# Tuning an antibody Fv against the helical face of HPr

The binder covered a largely helical surface of the phosphocarrier protein HPr from Halobacteroidaceae, where exposed isoleucines lay beside polar and charged residues. All structures and binding effects here are computed estimates that would need experimental confirmation.

Target sequence: MVTKEVKIKNQTGLHARPAALLVDVANKFESELKIIHGNKEANVKSIISLISLAIGCDDAVIIQGDGVDEEEAVAEIATIIKGKFNE

Starting Fv: VH: QVQLVQSGAEVKKPGASVKVSCKASGYTFAKHATNWVRQATGQGLEWMGGMLPIVGLSGYAQKFQGRVTMTTNTAISTAYMELSSLRSEDTAVYYCVRLPDNSPSGSKIENSGPWGQGTLVTVSS VL: QSVLTQPPSASGTPGQRVTISCSGSSSDFGRFTISWYQQLPGTAPKLLIYSNKKRASGVPDRFSGSKSGTSASLAIGGLQSEDEADYYCAALRYGDSLVFVFGGGTRLTVL

Backbone model:
């Protein structure tokens, strides 16, 4: 199990298209993937869970991966977030 | 309880259109992807298209582009599928289906994938 | 051509383990999640497996799913006569657009 803290820098946060893009990337990986914000968590492979977290710009989140490809999965998810969902 | 209830059977002539409704209950309709799948007698399942209202995401199978229109009315938790320029090979049972979500910690409601009861559309001359 | 290819039929005897394959023809197969549906004669399909390997509520643990490379599999252990049905794999993606594509189906006969 690996974790990495990242900050959300895109204007819309984890809404609409950023959420769909993140799910698309996460589905490449076998590992269980979570995004954690405060007392709430969401499965990164669940678009409903991501939208429900209501994560906005400048929020800090923890990316957690657990599985055979956990390091690669967490790294790629963090890269997408740092790249502002390719916006 | 989670339920999808479809409009009743339809008989149409070639060249006409049909509009099938699918009313959802027991969950927040706009947060889930509702899809349309048809099955002719003795044939396999054929995805037609679907929508996820909360993020404005949709998709249509290439075979039906130009003939199918899918809409939702989230105020009454209802999805609609309209198929135009009907032909005899469009005779099938049409299902609405809600996709399961991928949440390991989601509720039983979120991780289910209910189907409507099906709507028989018969196209005959 | 279909994105998902399944054998048209499969068979086994009670107690046997049977697998049904589902092959993708696209380099994007890794971006899809695979689900499996069971359809008994005269009924609407029923969800068995979603998210590649997660069992839907009420599905016995003798049903299992897996995905690797460009293929996925449904395994049915301890085969029972009531497992005689049509089985469909489906590929789901939320990318730039919603995609939910079915394989051609596999008719399982329990001998």

Numbering is sequential along each chain. Binder residues are marked VH or VL, and unmarked residues belong to HPr. Each round was compared with the working design, the best one up to that point.

## Round 1

Our calculations indicated that VL p.Gly30Asp with VL p.Gly95Ala favored complex formation, and both were kept. Before and after, VL position 30 only grazed Asn27 and Lys28, and VL position 95 grazed Ala20 and Asp24. VH Asn102 gained packing on Ser46, but the contacts offered little explanation.

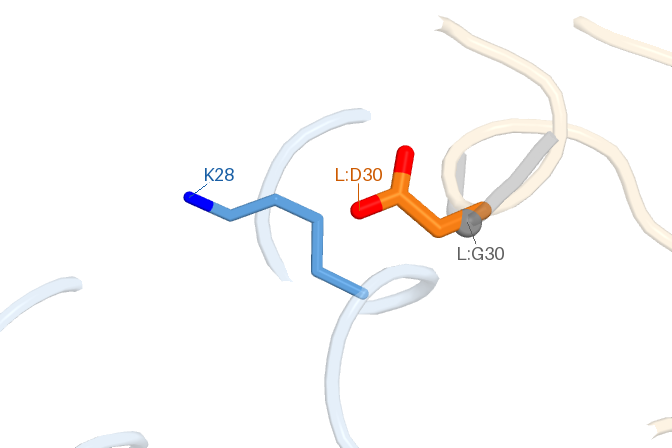
VL p.Gly30Asp near Lys28, with the old side chain gray, the new one orange and target residues blue. Each close-up shows one of several predicted models, with close polar atoms joined by dashes; the discussion ignores those that don't recur across predictions.

## Round 2

Against the working design, VH p.Leu52Asp with VH p.Asn102His sharply lowered predicted affinity. No reliable pose emerged. VH Leu52 had packed on Ile47, while VH Asn102 had made a backbone hydrogen bond to Asn43. A charge against isoleucine or a bulky ring in CDR-H3 could have been responsible.

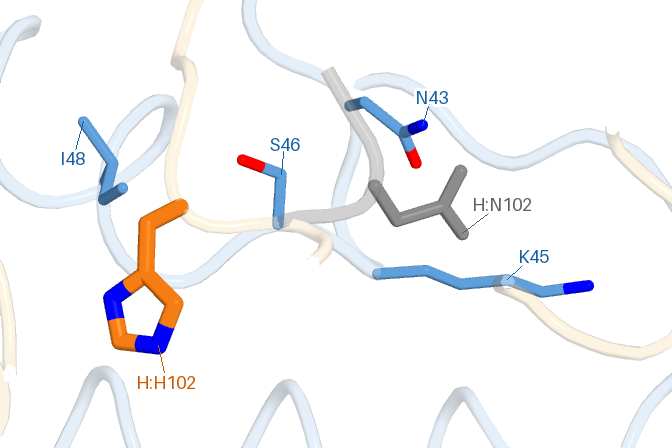
VH p.Asn102His laid onto the earlier pose, beside Asn43, Lys45 and Ser46.

## Round 3

Applied to the working design, VL p.Asp30Glu with VL p.Tyr94Gln strongly disfavored modelled binding. The complex could not be placed with confidence. VL Asp30 had made little contact, whereas VL Tyr94 had rested on Ile47, making the lost aromatic surface the likelier cause.

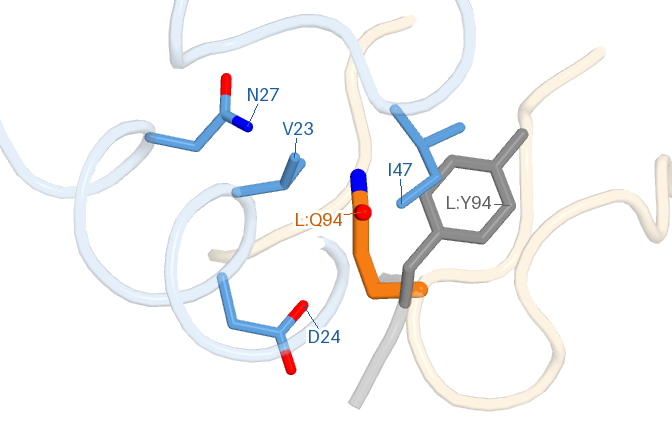
VL p.Tyr94Gln with Val23, Asp24, Asn27 and Ile47.

## Round 4

With VH p.Leu52Tyr and VL p.Tyr94Arg, the interaction was predicted to be heavily disfavored. The pose was again uncertain. Both original side chains had packed on Ile47, which may accommodate neither a larger ring from VH nor a charge from VL.

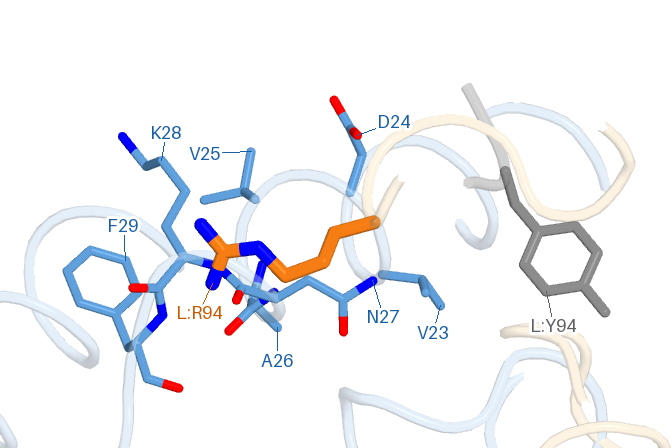
VL p.Tyr94Arg laid onto the earlier pose, along the stretch from Val23 to Phe29.

## Round 5

In this binder, VH p.Asp101Ser with VL p.Arg93Glu greatly reduced computed binding. No dependable pose was found. VH Asp101 had hydrogen-bonded to Ser46 and packed on Ile48, and VL Arg93 had formed a salt bridge with Asp24. Serine may have been too short, and glutamate would be expected to repel Asp24.

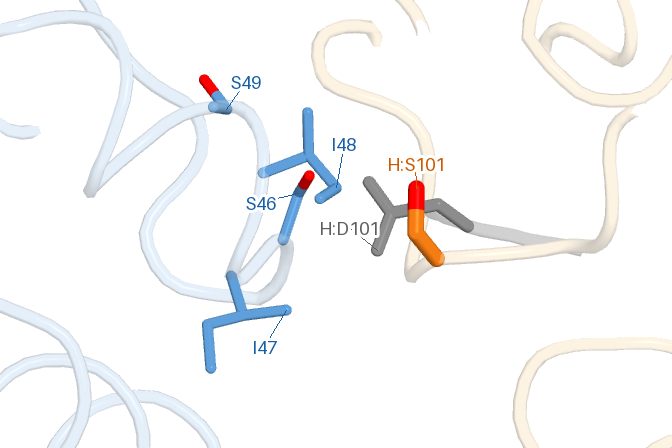
VH p.Asp101Ser beside Ser46, Ile47, Ile48 and Ser49.

## Round 6

Calculations indicated that VH p.Asn102Asp with VH p.Pro104Asp favored the complex, so both went forward. VH Asp102 kept the backbone bond to Asn43 and added a second hydrogen bond to it, giving up packing on Lys45 and Ser46. VH Asp104 lost proline's packing on Asn43 and sat near the like-charged Glu41. The extra bond perhaps outweighed those costs.

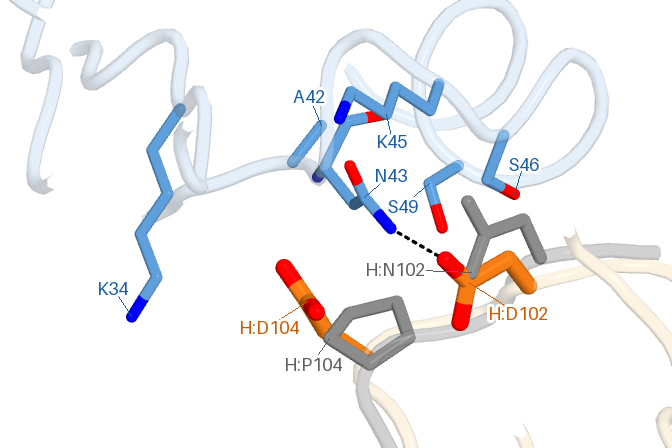
VH p.Asn102Asp and VH p.Pro104Asp with Ala42, Asn43, Lys45 and Ser46.

## Round 7

VH p.Leu52Val with VL p.Arg93Ser left predicted affinity near baseline, and neither was adopted here. The shorter VH Val52 no longer reached Ile47, and VL Ser93 replaced the Asp24 salt bridge with a hydrogen bond. VH Ile54 and VH Val55 lost some packing, possibly offset by new bonds from VH Asp101 to the Ile47 backbone and VL Thr33 to Asn27.

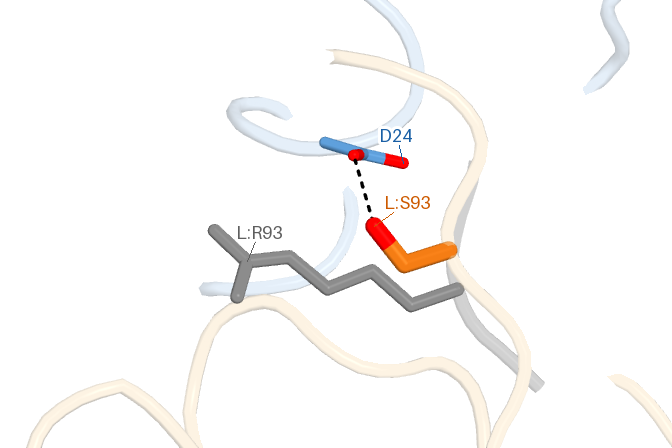
VL p.Arg93Ser facing Asp24.

## Round 8

Applied to the working design, VH p.Asp101Val with VH p.Asp104Trp strongly disfavored predicted binding. VH Trp104 packed on Ser46 and Ser49, but VH Val101 lost aspartate's hold on Ser46 and Ile48. The backbone bond from VH Asp102 to Asn43 also vanished, as did other packing on Ile47 and Ile48. Added bulk apparently could not replace this network.

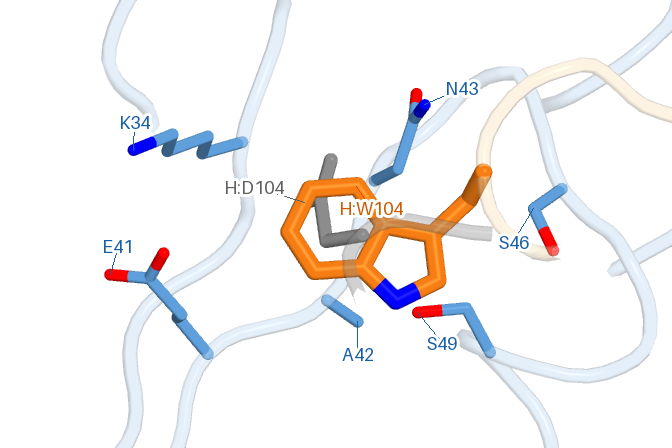
VH p.Asp104Trp with Glu41, Asn43, Ser46 and Ser49.

## Round 9

Under VH p.Asp102Ser and VL p.Arg31His, the modelled interaction was essentially unaffected, and the working design stood. VH Ser102 kept the backbone bond to Asn43, exchanging the second bond for one to the Lys45 backbone. VL His31 traded the Asp24 salt bridge for hydrogen bonds and relieved the like-charge pairing with Lys28. These exchanges seemed to balance.

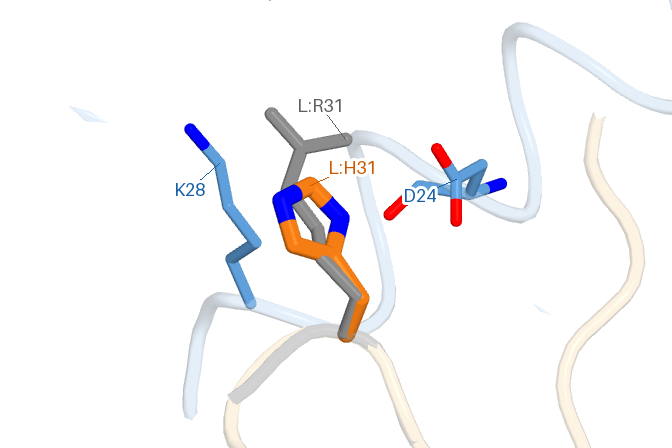
VL p.Arg31His with Asp24 and Lys28.

## Round 10

Together, VH p.Ile109Asp, VL p.Thr33Gly and VL p.Arg93Ser boosted predicted binding, and all were retained. VH position 109 never made steady contact, and VL position 33 still just brushed Asn27. VL Ser93 hydrogen-bonded to Asp24, which lost its salt bridges to both VL arginines. Meanwhile, VL Asn52 and VL Lys53 gained bonds to the backbones of Asn27 and Glu30. Removing the threonine side chain may have let CDR-L2 approach, though no mutation was tested alone.

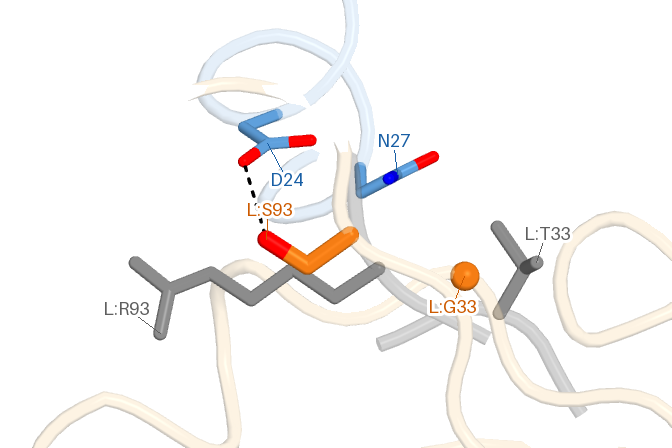
VL p.Arg93Ser and VL p.Thr33Gly with Asp24 and Asn27.

## Round 11

Our calculations showed VL p.Arg31Phe with VL p.Asn52Tyr strongly disfavoring complex formation. Both original residues had hydrogen-bonded to Asn27, whereas the aromatic replacements hardly met the target. VL Lys53 also lost its bond and salt bridge to Glu30. Large rings probably fitted this polar edge poorly.

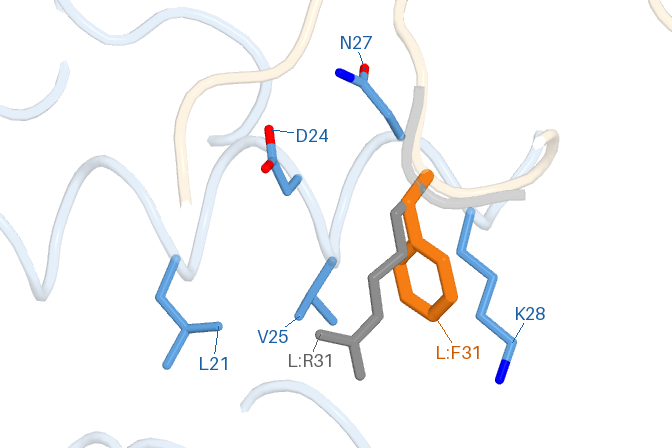
VL p.Arg31Phe with Asp24, Asn27 and Lys28.

## Round 12

Relative to the working design, VH p.Lys31Arg with VL p.Lys53Asp cut predicted affinity steeply. VH Arg31 turned a glancing contact with Ser52 into a hydrogen bond, but VL Asp53 lost lysine's grip on Glu30, plausibly through charge repulsion. VH contacts with Ile48 and Asn43 were lost too.

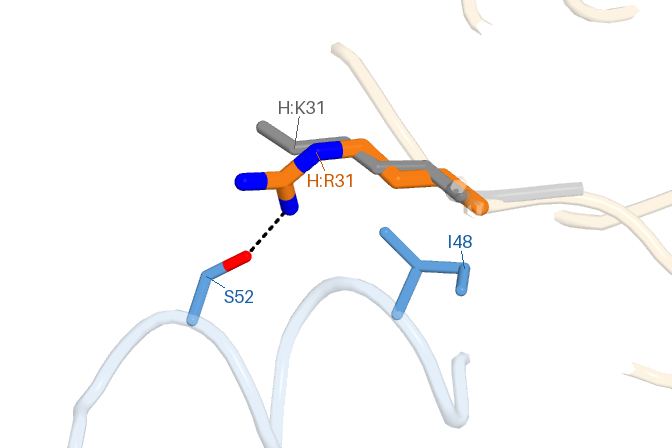
VH p.Lys31Arg with Ile48 and Ser52.

## Round 13

VH p.Leu52Val with VH p.Ser103Thr favored modelled binding, and the pair joined the working design. VH Val52 again let go of Ile47, but VH Val55 regained packing there. VH Ser103 had only skimmed Ser46 and Ser49; threonine, with its extra methyl group, packed on Ile48, as did VH Ile54. Better coverage of these isoleucines likely helped.

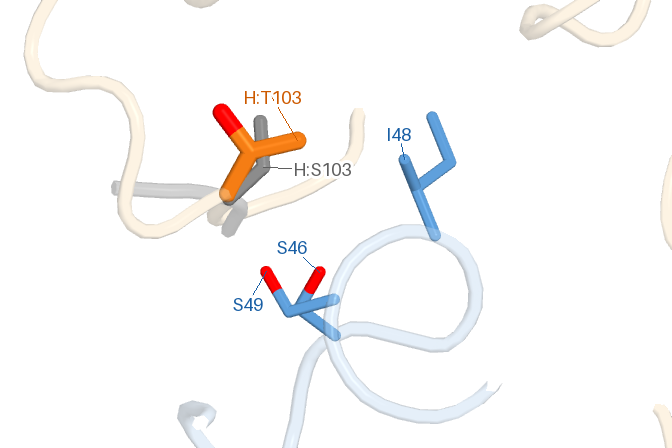
VH p.Ser103Thr with Ser46, Ile48 and Ser49.

## Round 14

With VH p.Lys31Pro, VH p.Ile54Pro and VH p.Asp102Leu, the predicted interaction was severely disfavored. The binder adopted a different pose. VH Pro31 gained a backbone bond to Ser52, but VH Pro54 lost the packing on Ile48 and Ile51. VH Leu102 lay against Lys45 and Ser46 without bonding to Asn43. Either loss could have dislodged the binder.

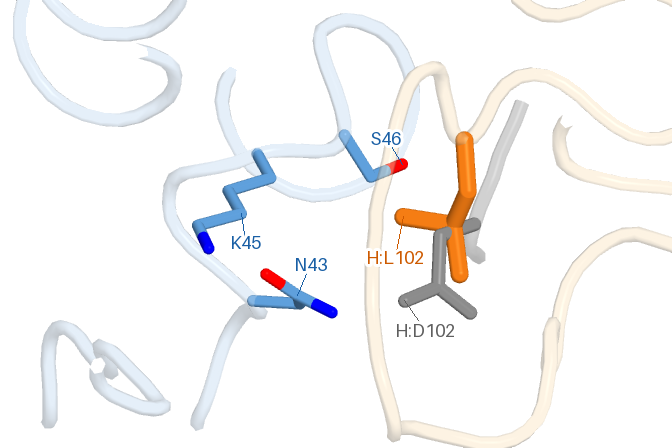
VH p.Asp102Leu with Asn43, Lys45 and Ser46.

## Round 15

In this binder, the reversions VL p.Gly33Thr and VL p.Ala95Gly greatly reduced computed binding. VL Thr33 hydrogen-bonded to Asn27, but VL Asp30 and VL Arg31 lost backbone bonds to Lys28 and Asn27. VL Gly95 kept its backbone bond to Asp24 while losing alanine's packing on Leu21 and Asp24. Threonine may have crowded CDR-L1 while glycine left a gap.

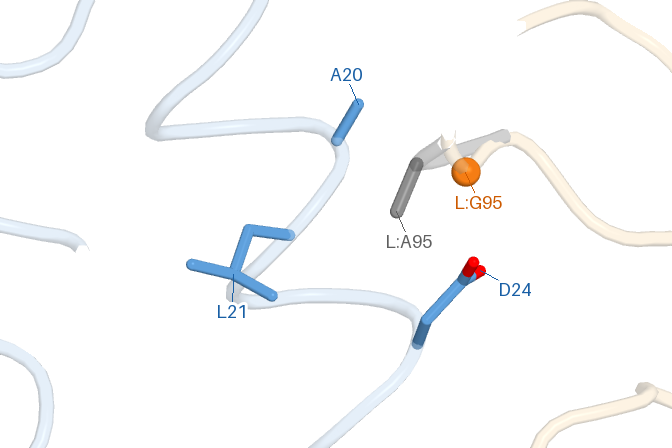
VL p.Ala95Gly with Ala20, Leu21 and Asp24.

## What this target wants

The best design came from round 13. It had a confidently modelled interface and was predicted to bind far better than the starting Fv.

Final Fv: VH: QVQLVQSGAEVKKPGASVKVSCKASGYTFAKHATNWVRQATGQGLEWMGGMVPIVGLSGYAQKFQGRVTMTTNTAISTAYMELSSLRSEDTAVYYCVRLPDDTDSGSKDENSGPWGQGTLVTVSS VL: QSVLTQPPSASGTPGQRVTISCSGSSSDFDRFGISWYQQLPGTAPKLLIYSNKKRASGVPDRFSGSKSGTSASLAIGGLQSEDEADYYCAALSYADSLVFVFGGGTRLTVL

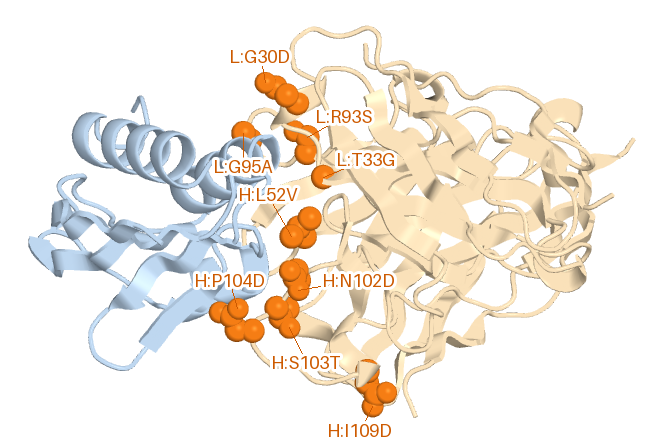
The final complex, with HPr pale blue, the binder pale orange and side chains that differ from the start as orange spheres.

Because mutations came in groups, individual preferences remain inferences. The predictions favored nonpolar cover for Ile47, Ile48 and Ile51, supplied by VH Ile54, VH Val55 and VL Tyr94, with help from VH His32 and VH Thr103. They also favored VH Asp101 bonding to Ser46 and a compact polar residue at VH position 102 bonding to Asn43.

Around Asp24, hydrogen bonds sufficed in place of salt bridges, with VL Ser93 as a partner and VL Ala95 packing alongside. The edge from Asn27 to Glu32 suited glycine at VL position 33, polar residues at VL positions 31 and 52, and lysines at VL positions 53 and 54.

The predictions argued against acids facing Asp24 or Glu30, charges against Ile47, large hydrophobic groups at the polar sites, and proline in place of VH Ile54.